# Side-chain swaps in a minibinder against acyl-CoA dehydrogenase

The target is an acyl-CoA dehydrogenase from Pseudomonadota.

Target sequence: MNFDFSEEQEEIRRQARRFLAERREQLRDVLDGEASYDVSAWQAVVDMGWPAAAIAEEQGGLGLGYLELCVLAEEFGGALVPVPFVSSVLQATEAIKLADDTAQANEWLPRLANGELIGTLAFSEGQAGRSWSDRPQAIVEQGRLSGCKTPVADGLAANLAVVSAVAAEDGDSFGWWLVSLEQPGVSRSADDAVDRVRKHATLQFDRAEAIRLGKPGSGADMARQLMNVTAVLTAFEQLGGAEAALAMAIDYSKTRQAFGRTIGGYQALKHKMADIYVKNQLARSHAYFGAWALAHQAPQLPLAAAGARLAAIDAFNFAAEENVEVHGGIGFTWESDCQLLYRRARLLAVSLGGRQRWARQLVAQLAQQPDVLSH

Starting binder sequence: GLTPEQRRDSRAIKAIIKYLKKKLKNKKFSKEIHKEIRRVLKLFKDGEKNGESLLSLADKDLDSFLNIILISN

The predicted pose of the binder on its target:
């Protein structure tokens, strides 16, 4: 299958790449812990209309779709700009859209589109081996949510969280709930995270007001749909990071050539960059298959999402590691872009489920319907 | 005997082998693609013979799984 983005979508890519270049004015404040995100960069993102990109025009959006989100995810993934784009636009906004409740969409989506609200997705409860589709321990009683979510990406920046929790009518499953983070009963603390650019938080809920998204008992089904969508978007984010690592390694290698490196040492660097390029191309092919599956609502989406995540995890981890090695001693400094990309690769390798989780989905899809391969 | 999981994986591996044999008949593929299909076919045939799970095969050679998915789509 030959999928490619339209010229209009490629123009969005060019605009995003130009916009994001060098737009990290408050990165130092974020790295030092003085800010949870770059507020001025985020306002500029809002002014470009990108939080509104995939929100319907009736709800204050631009009426674009998943393909435009894929392009933006890739460009943000390569830029290391400390803004809550992924959490708010690619995750929380999409969760509200998937709930398919017009009244709630009309209430919340315009405020996410115009930058009044920053959203995040809160499902993790800090226990090893727990999945985003597992029944959470957080509970809702009489419209009030209690529990603990950790880690939550952009949890200090967000005003609104989409939270997994169980009410009585959920049976053996769970629900997704909207919770304003600026209310009594919500307390937040910063987490120590491997990625110092994307801040994470622990959210404690003590009978916080909560509004259900979707039908009672639909939590696992909504999680599955949301995670396949966000898996493709995350794979594009990872692809962007992997391509940025390759570009950085290429640029540094040109500098080393200019300073008289031995011919043998330079040939070894070229072979490393070729290996990165090959893995990045496999990841791009799978991300594009994922994008096609999203755009067509294809039955292959769970297979495509798993392939996209697995290829992207491997590509970004490899590119980031090799890039640090190409840079040598300078690549190990905590403030270098090499180290920031490496930490991002480690974060994204486990975000929304790790390599093993996606491998299980891949083989389950192949075991259940081998005929999926025939399309 | 085989566990229920082993039976499901065995059926899927057999179906994948059948699918790969069908793809070898596609004359539009290059010689390089046919060579890769034969290599991956051997992986699955050996896995079937040894009673391996799909997950074990994927752990051994994930890139082969990823390449097959791209060829089929």
């Amino acid at each position: 299958m030959n999928f490619d983005f339209s010229e209009e979508q490629e123009e969005i890519r060019r605009q995003a790449r130009r916009f994001l270049a060098e737009r990290r004015e408050q990165l130092r404040d974020v790295l030092d812990g003085e800010a949870s995100y770059d507020v001025s960069a985020w306002q500029a993102v809002v002014d470009m209309g990108w939080p509104a990109a995939a929100i319907a025009e009736e709800q204050g959006g631009l009426g674009l779709g998943y393909l435009e989100l894929c392009v933006l995810a890739e460009e943000f993934g390569g830029a290391l700009v400390p803004v809550p784009f992924v959490s708010s636009v690619l995750q929380a906004t999409e969760a509200i859209k998937l709930a398919d409740d017009t009244a709630q969409a009309n209430e919340w989506l315009p405020r996410l589109a115009n930058g009044e609200l920053i959203g995040t997705l809160a499902f993790s409860e800090g226990q090893a081996g727990r999945s985003w589709s597992d029944r959470p321990q957080a509970i809702v009683e009489q419209g009030r949510l209690s529990g603990c979510k950790t880690p939550v990406a952009d949890g200090l920046a967000a005003n609104l969280a989409v939270v997994s929790a169980v009410a009585a009518e959920d049976g053996d499953s769970f629900g997704w709930w909207l919770v304003s983070l600026e209310q009594p009963g919500v307390s937040r603390s910063a987490d120590d995270a491997v990625d110092r650019v994307r801040k994470h938080a622990t959210l404690q809920f003590d009978r916080a007001e909560a509004i259900r998204l979707g039908k009672p008992g639909s939590g696992a089904d909504m999680a599955r749909q949301l995670m396949n969508v966000t898996a493709v978007l995350t794979a594009f984010e990872q692809l962007g990071g992997a391509e940025a690592a390759l570009a950085m390694a290429i640029d540094y290698s040109k500098t080393r050539q200019a300073f008289g490196r031995t011919i043998g040492g330079y040939q070894a660097l070229k072979h490393k960059m070729a290996d990165i390029y090959v893995k990045n191309q496999l990841a791009r092919s799978h991300a594009y298959f994922g994008a096609w599956a999203l755009a067509h609502q294809a039955p292959q989406l769970p297979l495509a999402a798993a392939g996209a995540r697995l290829a992207a995890i491997d590509a970004f981890n490899f590119a980031a590691e090799e890039n640090v090695e190409v840079h040598g001693g300078i690549g190990f400094t905590w403030e270098s872009d090499c180290q920031l990309l490496y930490r991002r690769a480690r974060l994204l390798a486990v975000s929304l489920g790790g390599r093993q989780r996606w491998a299980r989905q891949l083989v389950a899809q192949l075991a259940q319907q081998p005929d999926v391969l025939s399309h | 005997g085989l566990t229920p999981e082993q039976r499901r994986d065995s059926r899927a591996i057999k179906a994948i082998i059948k699918y790969l044999k069908k793809k070898l008949k596609n004359k539009k593929f290059s010689k390089e693609i046919h060579k890769e299909i034969r290599r991956v076919l051997k992986l699955f045939k050996d896995g079937e013979k040894n009673g391996e799970s799909l997950l074990s095969l994927a752990d051994k050679d994930l890139d082969s799984f990823l390449n097959i998915i791209l060829i089929s789509n």

All structures here, and all gains, losses and ties, are computed estimates rather than measurements.

1. Ala12Leu/Asn67His gives a lower predicted affinity than the starting binder, which remains the current lead. In the binder's first helix, Ala12 rests against target Ala367, whereas Leu12 finds no steady partner. Position 67 only grazes target Leu282 with either side chain. The binder shifts: its Asp59 gains a salt bridge to target Arg355, but its Tyr19 loses a hydrogen bond to the backbone of target Leu373. Leucine may be too bulky for the original fit, although the two swaps are not separated here.

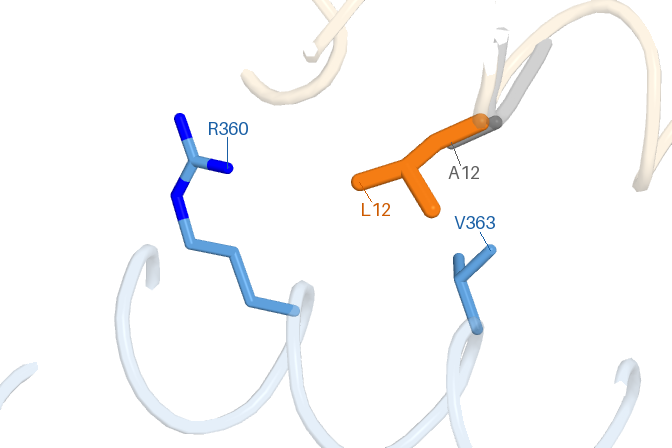
Ala12Leu near target Arg360 and Val363, with the old binder laid onto the new pose, the old side chain in gray, the new one in orange and target residues in blue. Dashes in these pictures mark polar contacts in a single prediction; the text goes by what most predictions agree on, which may be fewer bonds.

2. Phe65Ile/Leu66Phe comes out far behind the current lead in the prediction. Both positions lie in the binder's fourth helix, where Phe65 meets target Leu362 and Leu366, and Leu66 sits among target Leu282, His286, Gly307 and Ala311. The new design cannot be placed reliably on the target, so there are no new contacts to compare. Both swaps preserve hydrophobic character, which suggests that this surface also selects for size and shape.

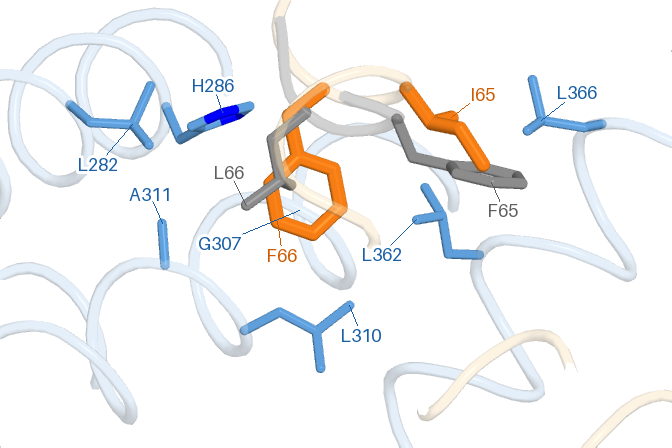
Phe65Ile/Leu66Phe with target Leu282, His286, Gly307, Leu310, Ala311, Leu362 and Leu366.

3. With Leu66Ile/Ile69Lys, the design is expected to be a much weaker binder than the current lead. Again no dependable binding geometry emerges. Binder Ile69 normally nestles among target His286, Phe289, Leu303 and Leu362, and burying a lysine charge in such largely nonpolar surroundings is probably costly. Isoleucine at 66 branches closer to the backbone than leucine and may share the blame.

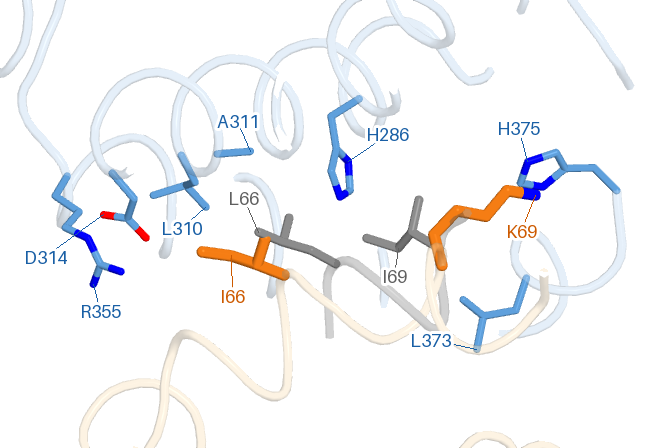
Leu66Ile/Ile69Lys with target residues including His286, Leu310, Asp314 and Leu373.

4. Predicted affinity is far lower for Ala12Ile/Leu55Ile than for the current lead. The local contacts do little to explain so large a drop. Binder Ile12 still touches target Ala367, and Ile55, in the third helix, keeps target Ala359 and Arg360 while adding Val363. As in design 1, however, binder Tyr19 loses its hydrogen bond to the backbone of target Leu373. Both designs enlarge residue 12, making it a suspect, though neither isolates it.

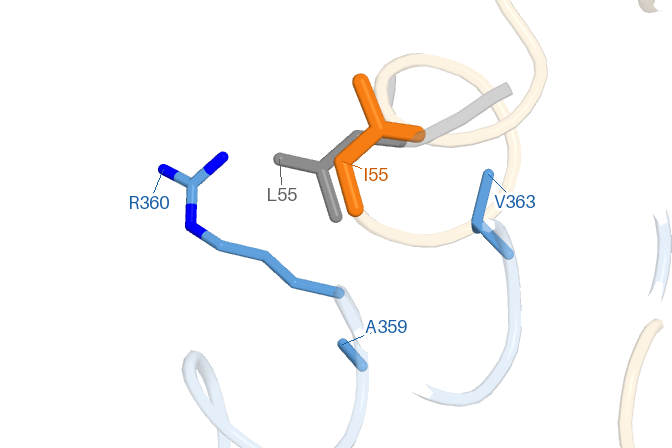
Leu55Ile beside target Ala359, Arg360 and Val363.

5. Asn73Gln comes out ahead in the prediction and becomes the current lead. With either amide, the binder's last residue lies against target Phe289 and makes a backbone-to-backbone hydrogen bond with target Met1. The differences appear elsewhere: binder Arg8 picks up target Ala367, binder Leu66 trades target Leu282 for Leu310, and binder Leu55 lets go of target Ala359. The extra methylene may let the binder settle a little differently, but the contacts at position 73 offer no direct explanation.

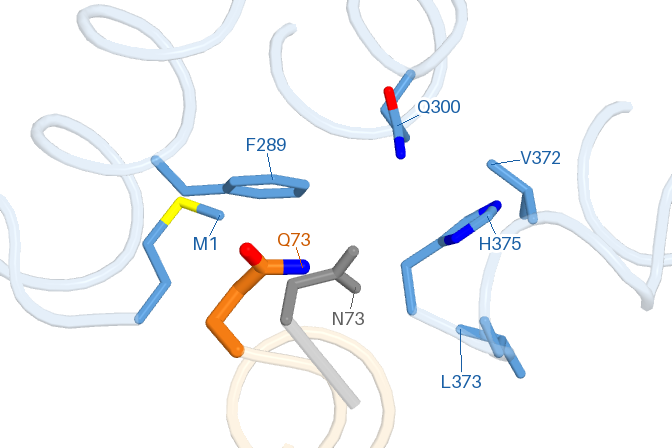
Asn73Gln with target Met1, Phe289, Gln300, Val372, Leu373 and His375.

6. Arg8Phe is expected to make a weaker binder than the current lead. Arg8, in the first helix, leans on target Ala367, while the phenylalanine meets target Arg360 and the binder changes position. Binder Ala12 and Ile16 now reach target Val363, but binder Ala15, Tyr19 and Leu54 part from target Pro370, Leu373 and Ala367, respectively. A rigid ring in place of a flexible chain seems to encourage a less favorable seating.

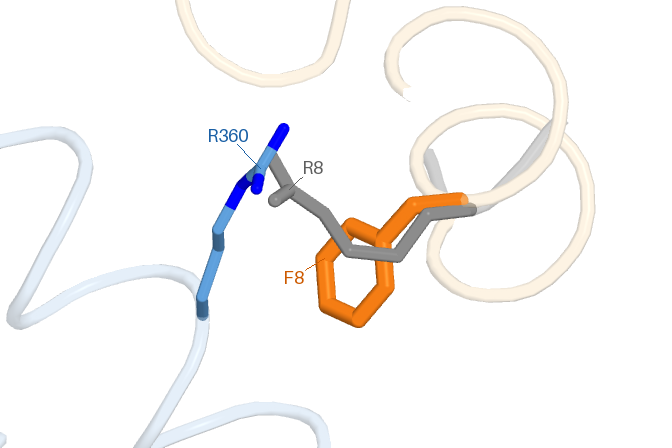
Arg8Phe and target Arg360, with the old binder superimposed on the new pose.

7. Tyr19Phe leaves predicted affinity about the same, and the current lead stays. Either ring at this first-helix position lies against target Leu373, so the hydroxyl appears dispensable in this background. Elsewhere, binder Leu66 loses touch with target Leu310, at no evident net cost.

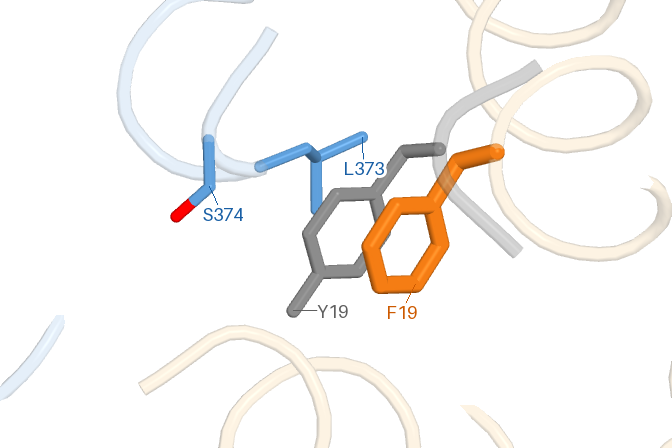
Tyr19Phe beside target Leu373 and Ser374.

8. For Tyr19Phe/Ser64Ala, predicted affinity is higher, and both swaps pass into the current lead. Binder Phe19 keeps the contact with target Leu373, while position 64 has no lasting contact with the target before or after. This design differs from design 7 only by Ser64Ala, so the gain points to that swap, at least alongside Phe19. Alanine favors helices more than serine does, and it may steady the fourth helix, which carries much of the interface.

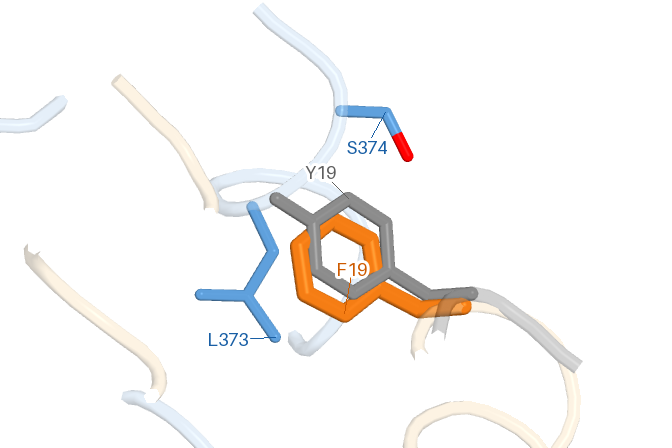
Tyr19Phe in design 8, with target Leu373 and Ser374.

9. Ile69Tyr/Gln73Asn falls far behind the current lead in the prediction. The tyrosine retains target His286, Phe289 and Leu303 but exchanges Leu362 for Ala304. Binder Phe65 also loses target Leu362, and binder Leu66 loses its backbone hydrogen bond to target His286, as if the larger ring were wedging the helix out of place. Position 73 keeps its contacts, but asparagine there undoes the favorable swap of design 5 and may account for part of the decline.

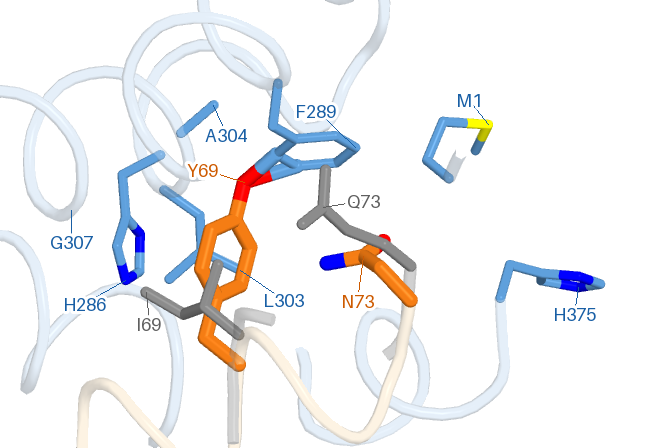
Ile69Tyr/Gln73Asn with target residues including Met1, His286, Phe289, Leu303 and Ala304.

10. The prediction puts Arg8Lys/Gly47Ala about level with the current lead, and neither swap is kept. Lysine, long and positively charged like arginine, preserves the contact with target Ala367. Position 47, in the binder's second helix, does not steadily engage the target as either residue. An essentially unchanged interface fits the neutral result.

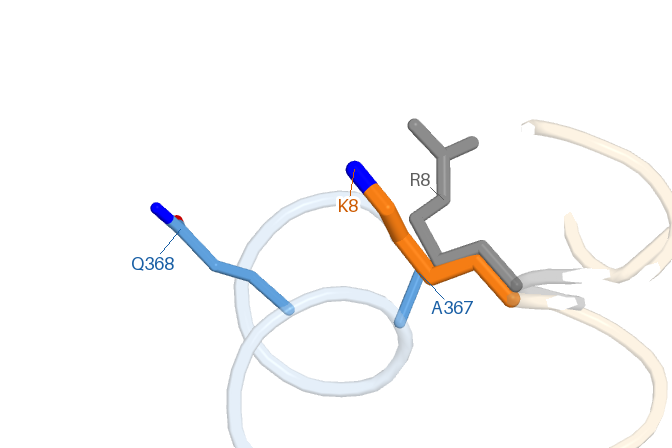
Arg8Lys next to target Ala367 and Gln368.

11. Leu55Gln is expected to give a stronger binder, and this design takes over as the current lead. In the preceding lead, binder Leu55 touches target Val363, and glutamine does the same, so the contacts do not account for the gain. One possibility is that the site is partly exposed, letting glutamine lay its methylenes against the valine while its amide faces water.

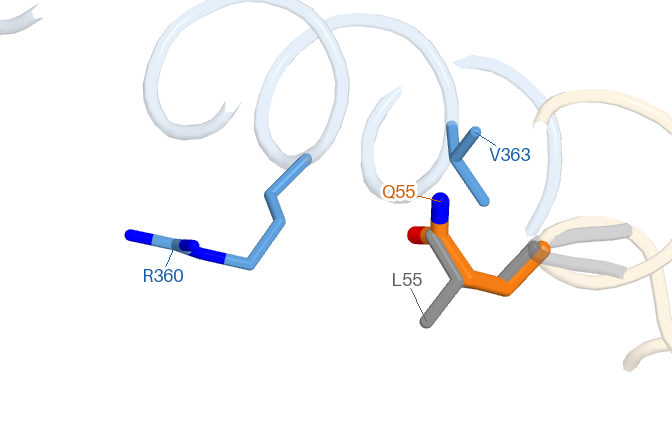
Leu55Gln with target Arg360 and Val363.

12. With Ala12Leu alone, predicted affinity is far lower than that of the current lead. Alanine touches target Ala367, and leucine extends to target Leu366 and Pro370 as well. Other binder residues lose out: Ala15 parts from target Pro370, Ile68 from target Leu373, and Leu54 moves from target Leu366 to Val363. The larger side chain probably disrupts the close approach of the helices. This isolated swap supports the suspicion raised by designs 1 and 4.

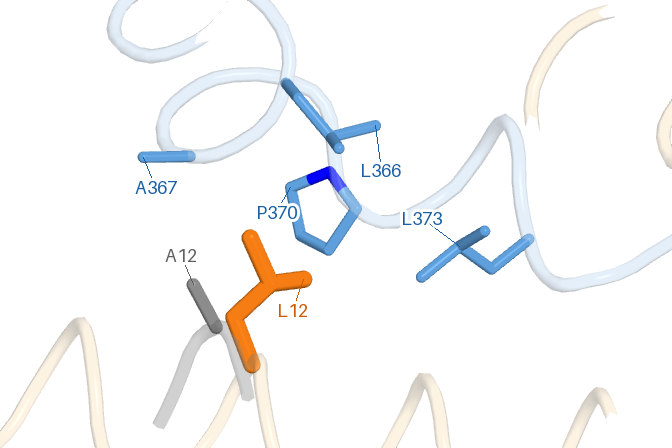
Ala12Leu among target Leu366, Ala367, Pro370 and Leu373.

13. Leu62Tyr comes out behind the current lead in the prediction. Leu62, in the binder's fourth helix, spans target Leu310 and Ala359, whereas tyrosine gives up both and merely brushes target Arg355. The long, flat side chain with its polar tip apparently cannot use the nonpolar niche that leucine fills.

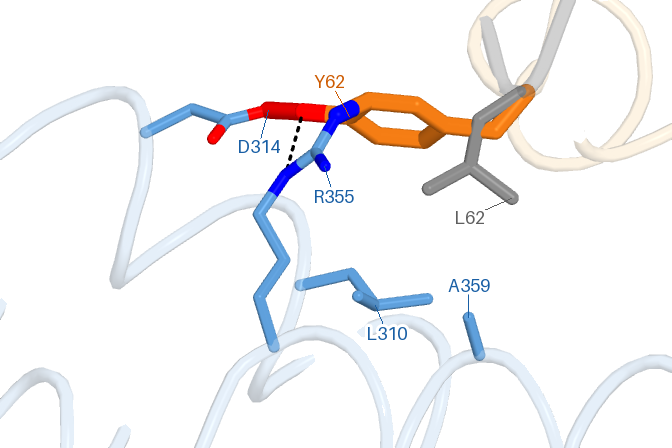
Leu62Tyr with target Leu310, Asp314, Arg355 and Ala359.

14. Leu54Ala lowers predicted affinity relative to the current lead. From the binder's third helix, leucine reaches target Leu366 and Ala367, but alanine makes only glancing contact with target Val363. Binder Phe65 gains a contact with that valine, which seems too little to replace the lost hydrophobic packing.

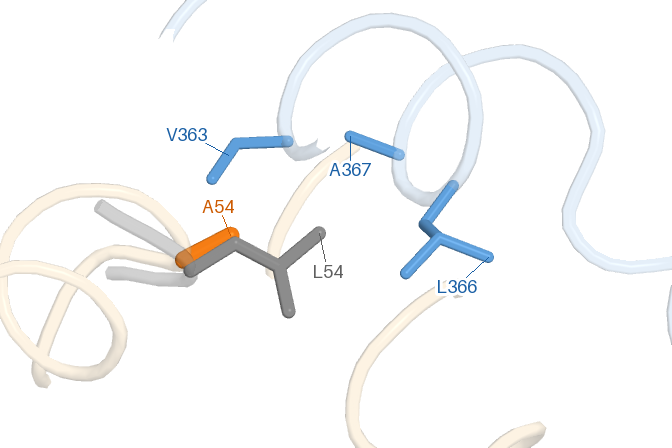
Leu54Ala facing target Val363, Leu366 and Ala367.

15. Leu54Ile/Leu66Thr is expected to bind about as well as the current lead, which is retained. Binder Ile54 keeps target Ala367 and exchanges target Leu366 for Val363. Binder Thr66 holds on to target Leu310 but loses target Gly307 and His286, including the backbone hydrogen bond to the histidine. Either both swaps are tolerated or one offsets the other, and the pair cannot show which.

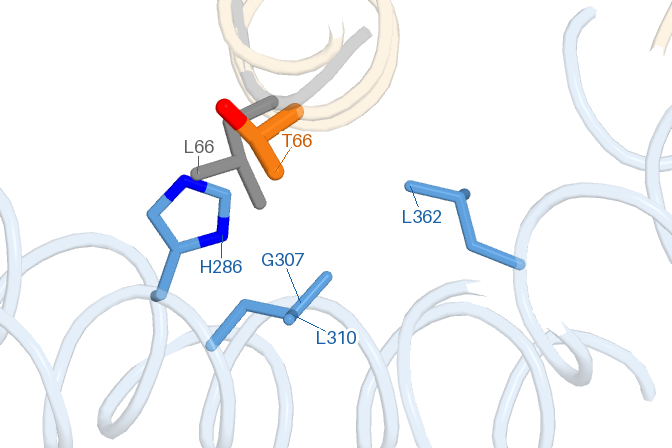
Leu66Thr with target His286, Gly307, Leu310 and Leu362.

The best design overall is design 11, which carries Tyr19Phe/Leu55Gln/Ser64Ala/Asn73Gln. Its predicted affinity is far higher than that of the starting binder, and its interface is modelled with confidence.

Final binder sequence: GLTPEQRRDSRAIKAIIKFLKKKLKNKKFSKEIHKEIRRVLKLFKDGEKNGESLQSLADKDLDAFLNIILISQ

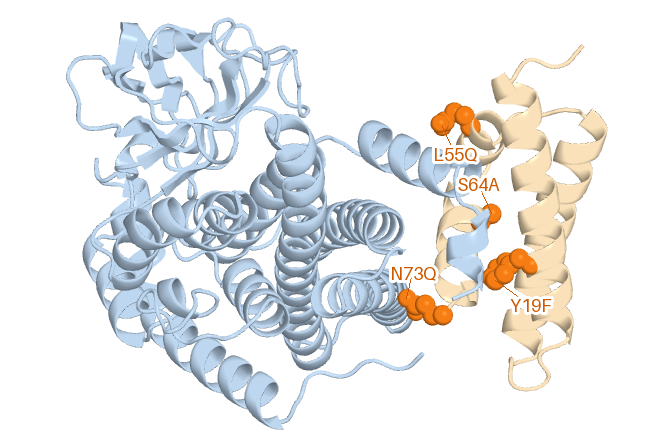
The whole final complex, with the target in pale blue, the binder in pale orange and the side chains that differ from the start as orange spheres.

Against this target, the predictions favor a closely fitted, mostly hydrophobic face built around the binder's fourth helix. Binder Leu62 covers target Leu310 and Ala359, Phe65 covers target Leu362 and Leu366, and binder Leu66, Ile69 and Leu70 gather around target His286. Binder position 54 is best served by a sizeable aliphatic side chain against target Ala367, and position 12 by a small one against the same residue. Either phenylalanine or tyrosine at binder position 19 suits target Leu373.

Around this core, the predictions prefer glutamine at binder positions 55 and 73, beside target Val363 and Phe289 respectively, and alanine at 64, possibly for helix stability. They disfavor added bulk at 12, phenylalanine at 8, tyrosine at 62 and truncation at 54. Lysine or tyrosine at 69 and the Phe65Ile/Leu66Phe combination also look best avoided, though that evidence comes only from paired swaps.